# A nanobody interface with a Neisseria ArsR/SmtB transcription factor

The starting design was a 120-residue nanobody that sat against helices and the C-terminal tail of its target, an ArsR/SmtB family metalloregulatory transcription factor from Neisseria sp. All complexes were modeled, and all binding outcomes are predictions rather than measurements.

Target sequence: MYTSLSFPARQVLQHVEETADLLKLISHPHRLTILCLLSEREYNVTELVKTIGINQTAVSNHLSKLRNAGVVEYTRYHRVLQYRIVSPKIQALIDALSLLYPPQDTAFKQHY

Starting binder sequence: QVQLQESGGGLVQAGGSLRLSCAASGSISIMKIMGWYRQAPGKQRELVAHSTNRGVTLYADSVKGRFTISRDNAKNTVYLQMNSLKPEDTAVYYCNAVRVLGPLESANYWGQGTQVTVSS

Here is the predicted structure of the unmutated complex.
């Protein structure tokens, strides 16, 4: 006899193709960076351009790919689109990744 | 200034339980990550458990199934329920918190530590 609570990786195996597709979508460094930023708050394209340092067309293309996959959506505020993560699976994955990197011992601030 | 205040440590017999608490004061924002590390004499400080503000958790293998981390985001407080304690759990337990300050910027805070001693 076994319990479904004792082996979380078993659940990943039941969804291996879906999980692999999700990981492939976010494997691009710029898309991963966008998702890390969106996990903290909503951003518009101008803010993402300024923070990431790539051109607006590139940011918009990455956001379009994420939106087409159901990972992000936007809300219109006047003349701007404020993007947010809407995929609970992606949000949980980004949170899990944030726990992989333990804090440094000494500083009240750190730079990424 | 953000300050972390731990409580709940002490002496307990093997097989017993303790509950640690750590409150972050001096900040109006919710800590992104809160958790616990421990350090036994002569050993390096090691992760025990972390929790994000959304409830995603990570445990050290040595404590899985015995320890449970939880949070109260409104109070900026993290808890560690420690069950089935063993002498090897004896250590100083340190609270850790991570606050997001802005894009690509965060601050880490550490408590002063609370002693947990598990006697046989």
């Amino acid at each position: 006899m076994y319990t479904s609570l004792s082996f979380p990786a078993r659940q990943v195996l039941q969804h291996v193709e879906e999980t692999a597709d999700l990981l492939k979508l976010i494997s691009h460094p710029h898309r991963l960076t966008i998702l890390c930023l969106l996990s903290e708050r909503e951003y518009n394209v101008t803010e993402l351009v300024k923070t990431i340092g790539i051109n607006q067309t590139a940011v918009s293309n990455h956001l379009s790919k994420l939106r087409n996959a159901g990972v992000v959506e936007y809300t219109r505020y006047h003349r701007v689109l404020q993007y947010r993560i809407v995929s609970p699976k992606i949000q949980a994955l980004i949170d899990a990744l944030s726990l992989l990197y333990p804090p440094q011992d000494t500083a009240f601030k750190q730079h990424y | 200034q953000v300050q972390l205040q731990e409580s709940g440590g002490g002496l307990v017999q093997a097989g017993g339980s303790l509950r640690l608490s750590c409150a972050a004061s001096g900040s109006i924002s919710i800590m992104k990550i809160m958790g616990w590390y421990r350090q036994a004499p002569g050993k390096q400080r090691e992760l025990v458990a972390h929790s994000t503000n959304r409830g995603v958790t990570l445990y050290a293998d040595s404590v899985k199934g015995r320890f449970t981390i939880s949070r109260d985001n409104a109070k900026n407080t993290v808890y560690l329920q420690m069950n089935s304690l063993k002498p090897e759990d004896t250590a100083v337990y340190y609270c850790n918190a991570v606050r997001v300050l802005g894009p690509l910027e965060s601050a880490n805070y550490w408590g002063q530590g609370t002693q947990v001693t598990v006697s046989s």

Numbering is sequential along each chain and follows no antibody scheme. In CDR1, binder Lys32 formed salt bridges with target Glu40 and Asp95, and binder Ile33 lay against target Ser98 and Leu99. CDR2 covered the target helix from Gln91 to Leu99, with binder Thr52 and Arg54 converging on target Asp95. CDR3 reached target Leu37, Glu40 and Thr51, as well as Pro103 and Phe108 in the tail.

## CDR3 and the Asp95 site

For the S106L variant, binding was predicted to be far worse than for the parent sequence, meaning the best design so far. Binder Ser106, in CDR3, had no persistent target contact, yet with leucine the nanobody could not be placed reliably. Contacts did not explain this result.

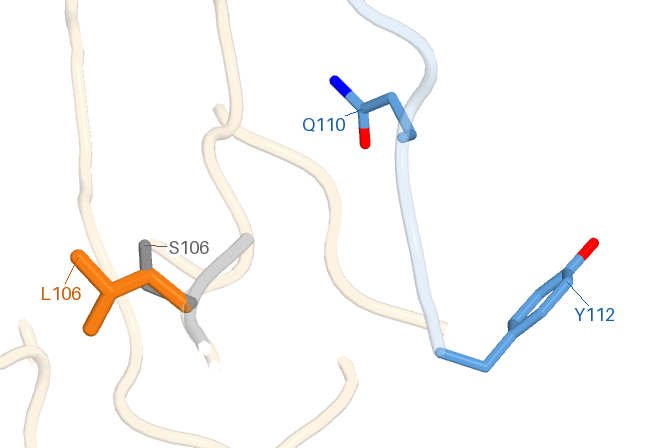
Close-up of S106L with target Gln110 and Tyr112, showing the old side chain in gray, the new one in orange and target residues in blue. Each close-up shows one of several predicted models, with close polar atoms joined by dashes; the discussion ignores those that don't recur across predictions.

With R54H in place, predicted engagement fell far below that of the parent sequence. Binder Arg54, in CDR2, had hydrogen-bonded to the target's Ser39 backbone, rested against its Gln91 and formed a salt bridge with its Asp95. The variant had no dependable binding mode, plausibly because histidine is shorter and mostly uncharged.

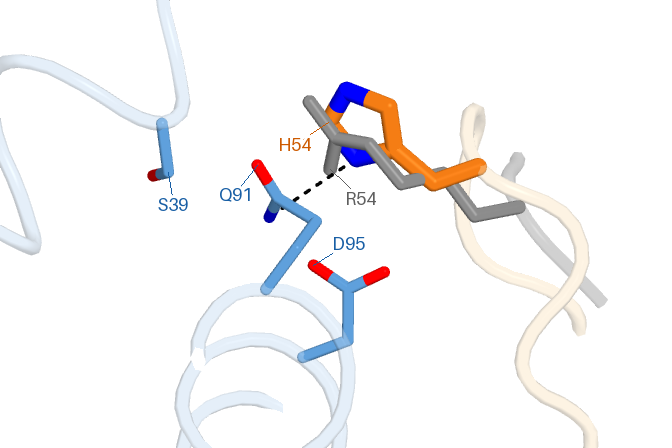
R54H is shown with target Ser39, Gln91 and Asp95.

Modeling indicated that P103A weakened the interface. Binder Pro103, in CDR3, had leaned on target Thr51, and alanine left the docking uncertain. The proline ring may have supplied both contact surface and a restraint on loop shape.

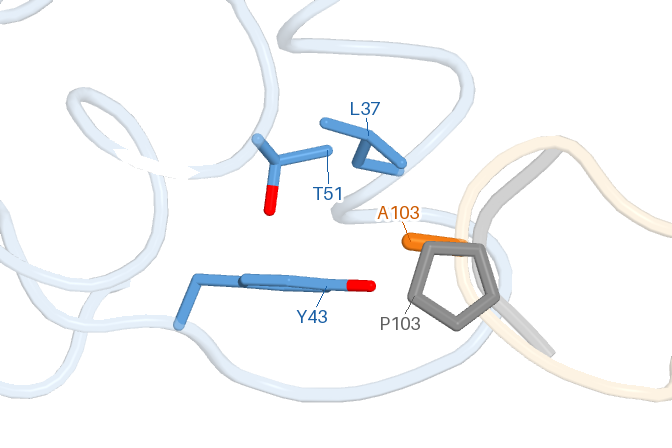
P103A is shown with target Leu37, Tyr43 and Thr51.

Were R54K adopted, the target was expected to be held far more weakly. Lysine preserved the positive charge, but no well-defined complex emerged. Linking target Ser39 and Asp95 may require arginine's broad guanidinium group, which donates hydrogen bonds in several directions. The starting design remained the parent sequence.

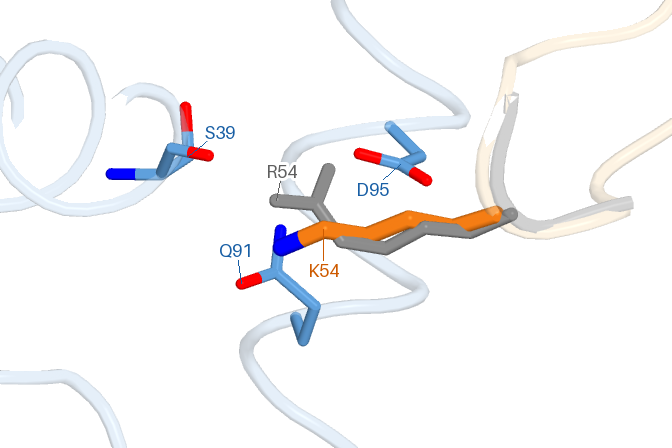
R54K is laid onto the earlier design's pose, with target Ser39, Gln91 and Asp95.

## The target backbone around Leu99

Under L58R, the computed interface became stronger. In CDR2, binder Leu58 had made nonpolar contact with target Leu99, whereas arginine hydrogen-bonded to that residue's backbone. Leu99 lies near the end of a helix, where carbonyl oxygens often lack partners and could suit a positively charged donor. L58R was carried forward.

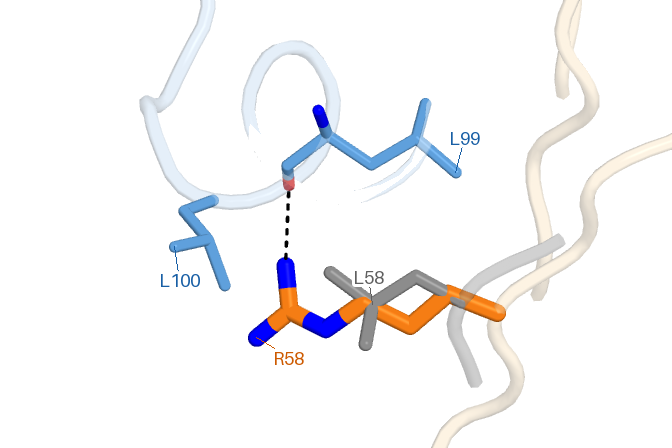
L58R is shown with target Leu99 and Leu100.

Carrying H50R, the binder was predicted to attach more firmly than the new parent sequence. Binder His50, also in CDR2, had rested on target Leu99, while the longer arginine hydrogen-bonded to the backbone of target Leu99 and Tyr101. Elsewhere, binder Arg58 gained a hydrogen bond to the target Leu100 backbone, and binder Leu104 settled against target Thr51 as binder Pro103 eased away. Fuller hydrogen bonding around the helix end probably accounted for the gain. H50R joined L58R in the parent sequence.

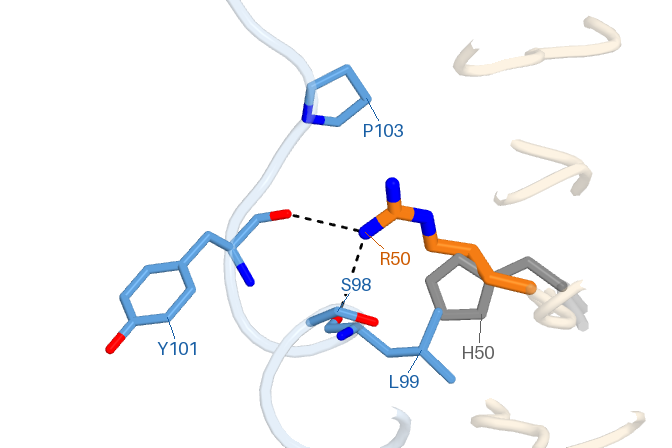
H50R is shown with target Ser98, Leu99, Tyr101 and Pro103.

## Helical surfaces at Asp95 and Thr51

For the R54N variant, modeled binding was far worse. Binder Asn54 touched target Asp95 and hydrogen-bonded to it, but the salt bridge and the contacts with target Ser39 and Gln91 were gone. A short, neutral amide apparently could not replace arginine's reach and charge.

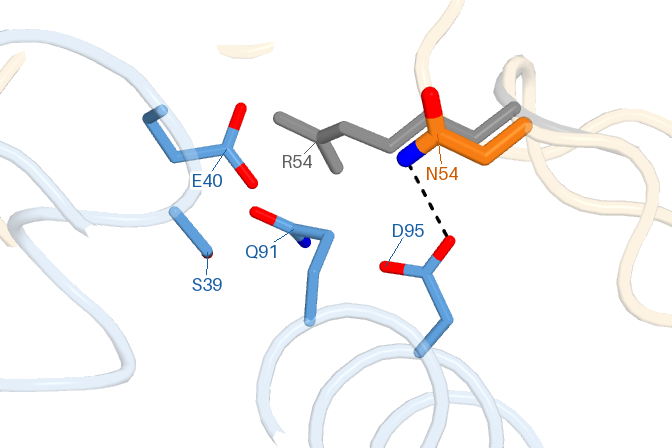
R54N is shown with target Ser39, Glu40, Gln91 and Asp95.

With P103L in place, the target was predicted to be engaged far less well than by the parent sequence. Binder Pro103 had only grazed target Leu37, Tyr43 and Thr51, yet leucine left the binding mode unresolved. Together with the alanine result, this suggested that proline mattered more for CDR3 shape than for direct contact.

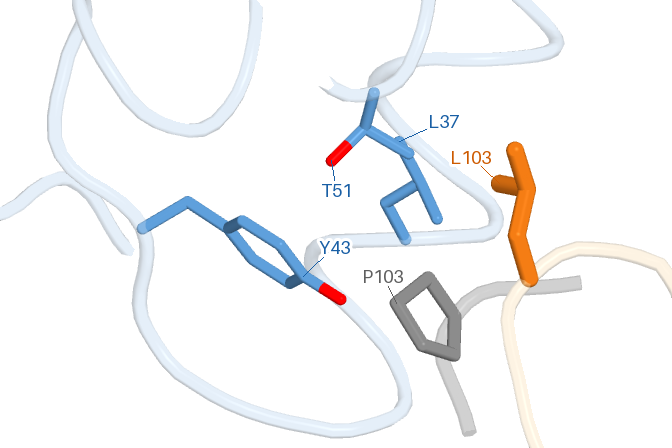
P103L is shown with target Leu37, Tyr43 and Thr51.

Modeling indicated that R54K, now on the H50R+L58R background, greatly weakened the interface. Binder Lys54 kept the hydrogen bond to the target Ser39 backbone, but lost contact with target Gln91 and lay against target Asp95 without a salt bridge. Charge alone again seemed insufficient.

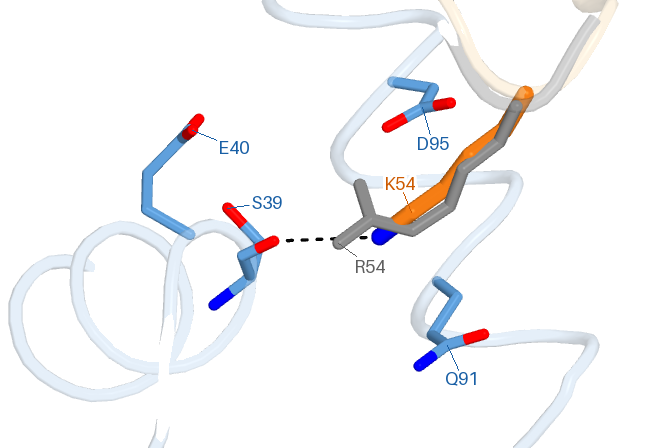
R54K is shown with target Ser39, Glu40, Gln91 and Asp95.

Were V56Y adopted, a weaker hold on the target was expected. Binder Val56, in CDR2, had fitted against target Ala92, Asp95 and Ala96, and tyrosine lost the Ala96 contact without adding another. A compact side chain probably suited this alanine-lined helix face better than a large ring.

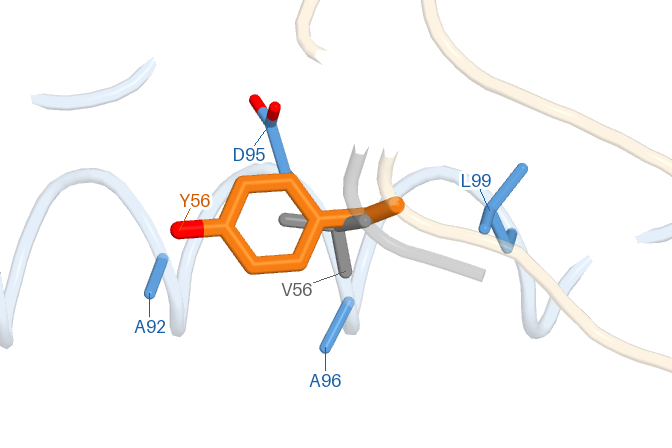
V56Y is shown with target Ala92, Asp95, Ala96 and Leu99.

## CDR3 at the target tail and Thr51

Under N108Q, the predicted interface became weaker. In this parent sequence, binder Asn108 hydrogen-bonded to the backbone of target Gln104. Glutamine instead lay against target Pro103, which lost its contact with binder Trp110. The extra methylene may have moved the amide out of position and disturbed neighboring packing.

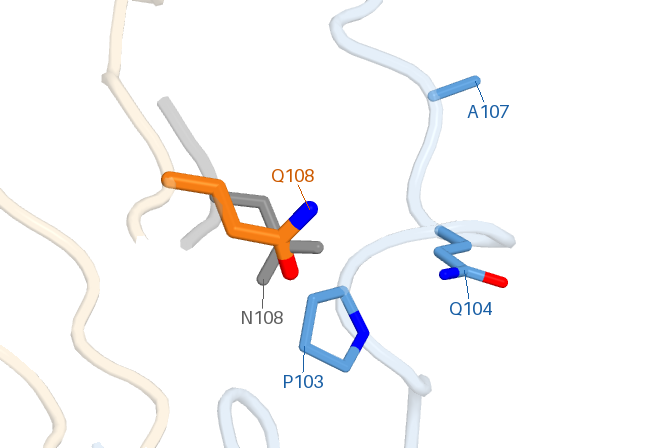
N108Q is shown with target Pro103, Gln104 and Ala107.

Carrying L104W, the binder was predicted to attach more firmly. Binder Leu104 had contacted target Leu37 and Thr51. Tryptophan exchanged Leu37 for target Thr33, stayed against Thr51 and hydrogen-bonded to its backbone, while binder Pro103 regained its own Thr51 contact. The indole offers a broad face and an NH donor, a combination that likely suited this partly polar patch. The parent sequence became H50R+L58R+L104W.

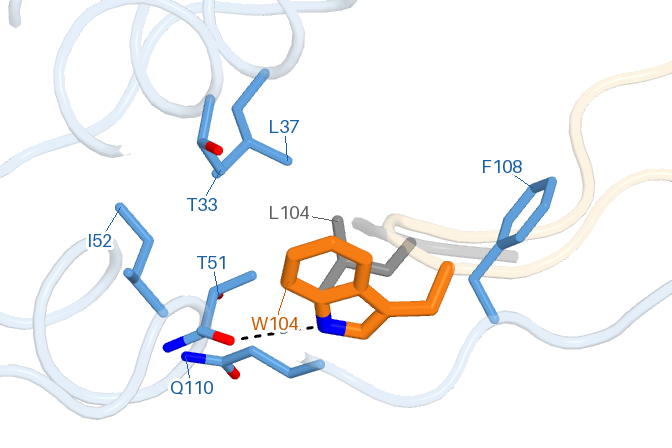
L104W is shown with target Thr33, Leu37, Thr51, Ile52, Phe108 and Gln110.

## The Asp95 site and the tail near Ala107

For the R54Y variant, predicted binding was far worse. Binder Arg54 now hydrogen-bonded to target Gln91 in addition to linking target Ser39 and Asp95. Tyrosine gave no reliable complex, presumably because a rigid, neutral ring could not reproduce this network.

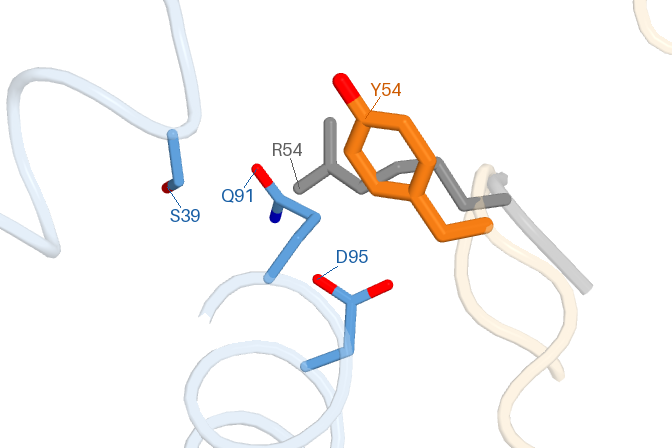
R54Y is shown with target Ser39, Gln91 and Asp95.

With E105Q in place, computed engagement was about the same as for the parent sequence. Binder Glu105, in CDR3, had no lasting target contact, and glutamine only brushed target Ala107. The negative charge seemed to matter little, and the substitution was not retained.

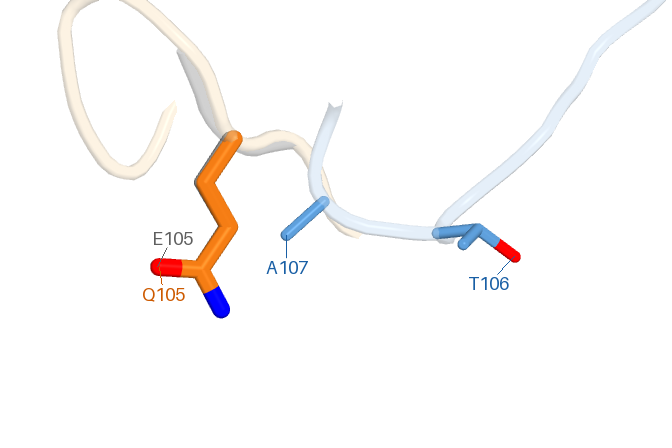
E105Q is shown with target Thr106 and Ala107.

Modeling indicated that E105W weakened the interface. Unlike glutamate, tryptophan rested on target Ala107, and binder Asn108 gained a hydrogen bond to the target Gln104 backbone. These added contacts did not explain the decline, although accommodating a bulky ring beside the tail may have carried a cost.

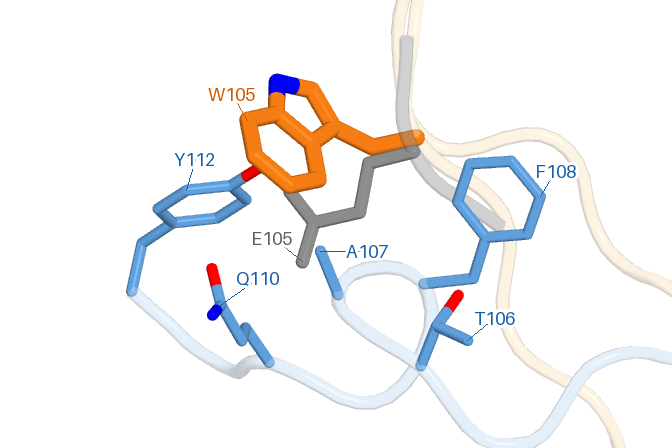
E105W is shown with target Thr106, Ala107, Phe108, Gln110 and Tyr112.

Were R54L adopted, the target was expected to be held far more weakly. No convincing placement was found for this variant. Leucine's side chain can form neither hydrogen bonds nor salt bridges, so loss of the polar links to target Ser39, Gln91 and Asp95 was the likely cause.

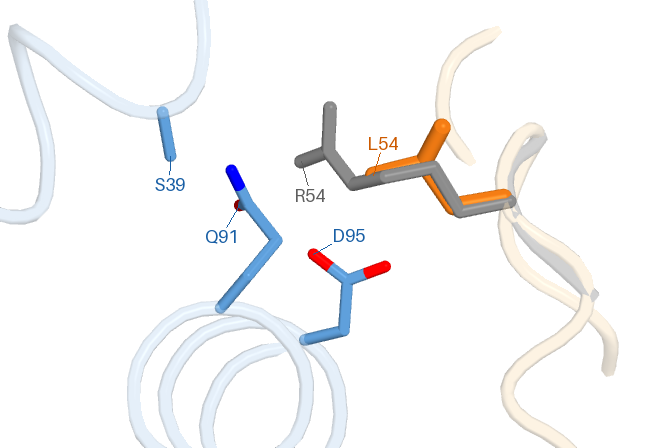
R54L is laid onto the earlier design's pose, with target Ser39, Gln91 and Asp95.

## The whole interface

The best design was H50R+L58R+L104W. It was predicted to bind far better than the starting design, with moderate confidence in the modeled interface.

Final binder sequence: QVQLQESGGGLVQAGGSLRLSCAASGSISIMKIMGWYRQAPGKQRELVARSTNRGVTRYADSVKGRFTISRDNAKNTVYLQMNSLKPEDTAVYYCNAVRVLGPWESANYWGQGTQVTVSS

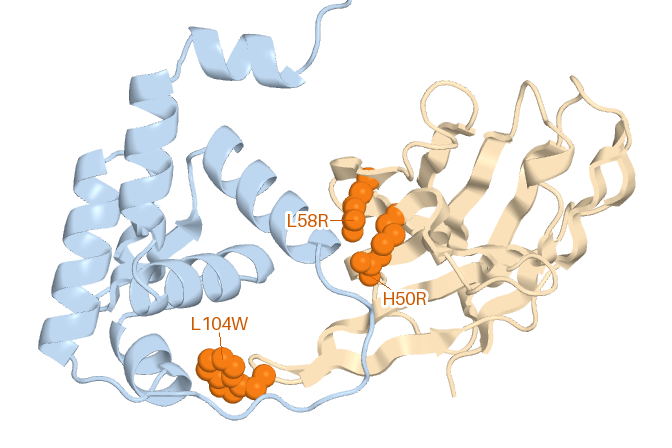
The whole final complex is shown with the target in pale blue, the binder in pale orange and the H50R+L58R+L104W side chains as orange spheres.

Overall, the predictions favored long or large side chains that donate hydrogen bonds to the target backbone: arginine at binder positions 50 and 58 for the helix end around target Leu99, and tryptophan at binder position 104 for target Thr51. They strongly favored keeping binder Arg54 to link target Ser39, Gln91 and Asp95. Binder Lys32, Ile33, Thr52 and Val100 also lined the final interface, as did binder Tyr37, Asn96 and Trp110 around target Pro103, but none of these was varied.

Elsewhere on the binder, the predictions favored compact valine at 56, proline at 103, serine at 106 and the shorter amide of asparagine at 108, although few alternatives were tried. They argued against histidine, lysine, asparagine, tyrosine or leucine at 54, against alanine or leucine at 103, and against added bulk at 56, 105, 106 or 108.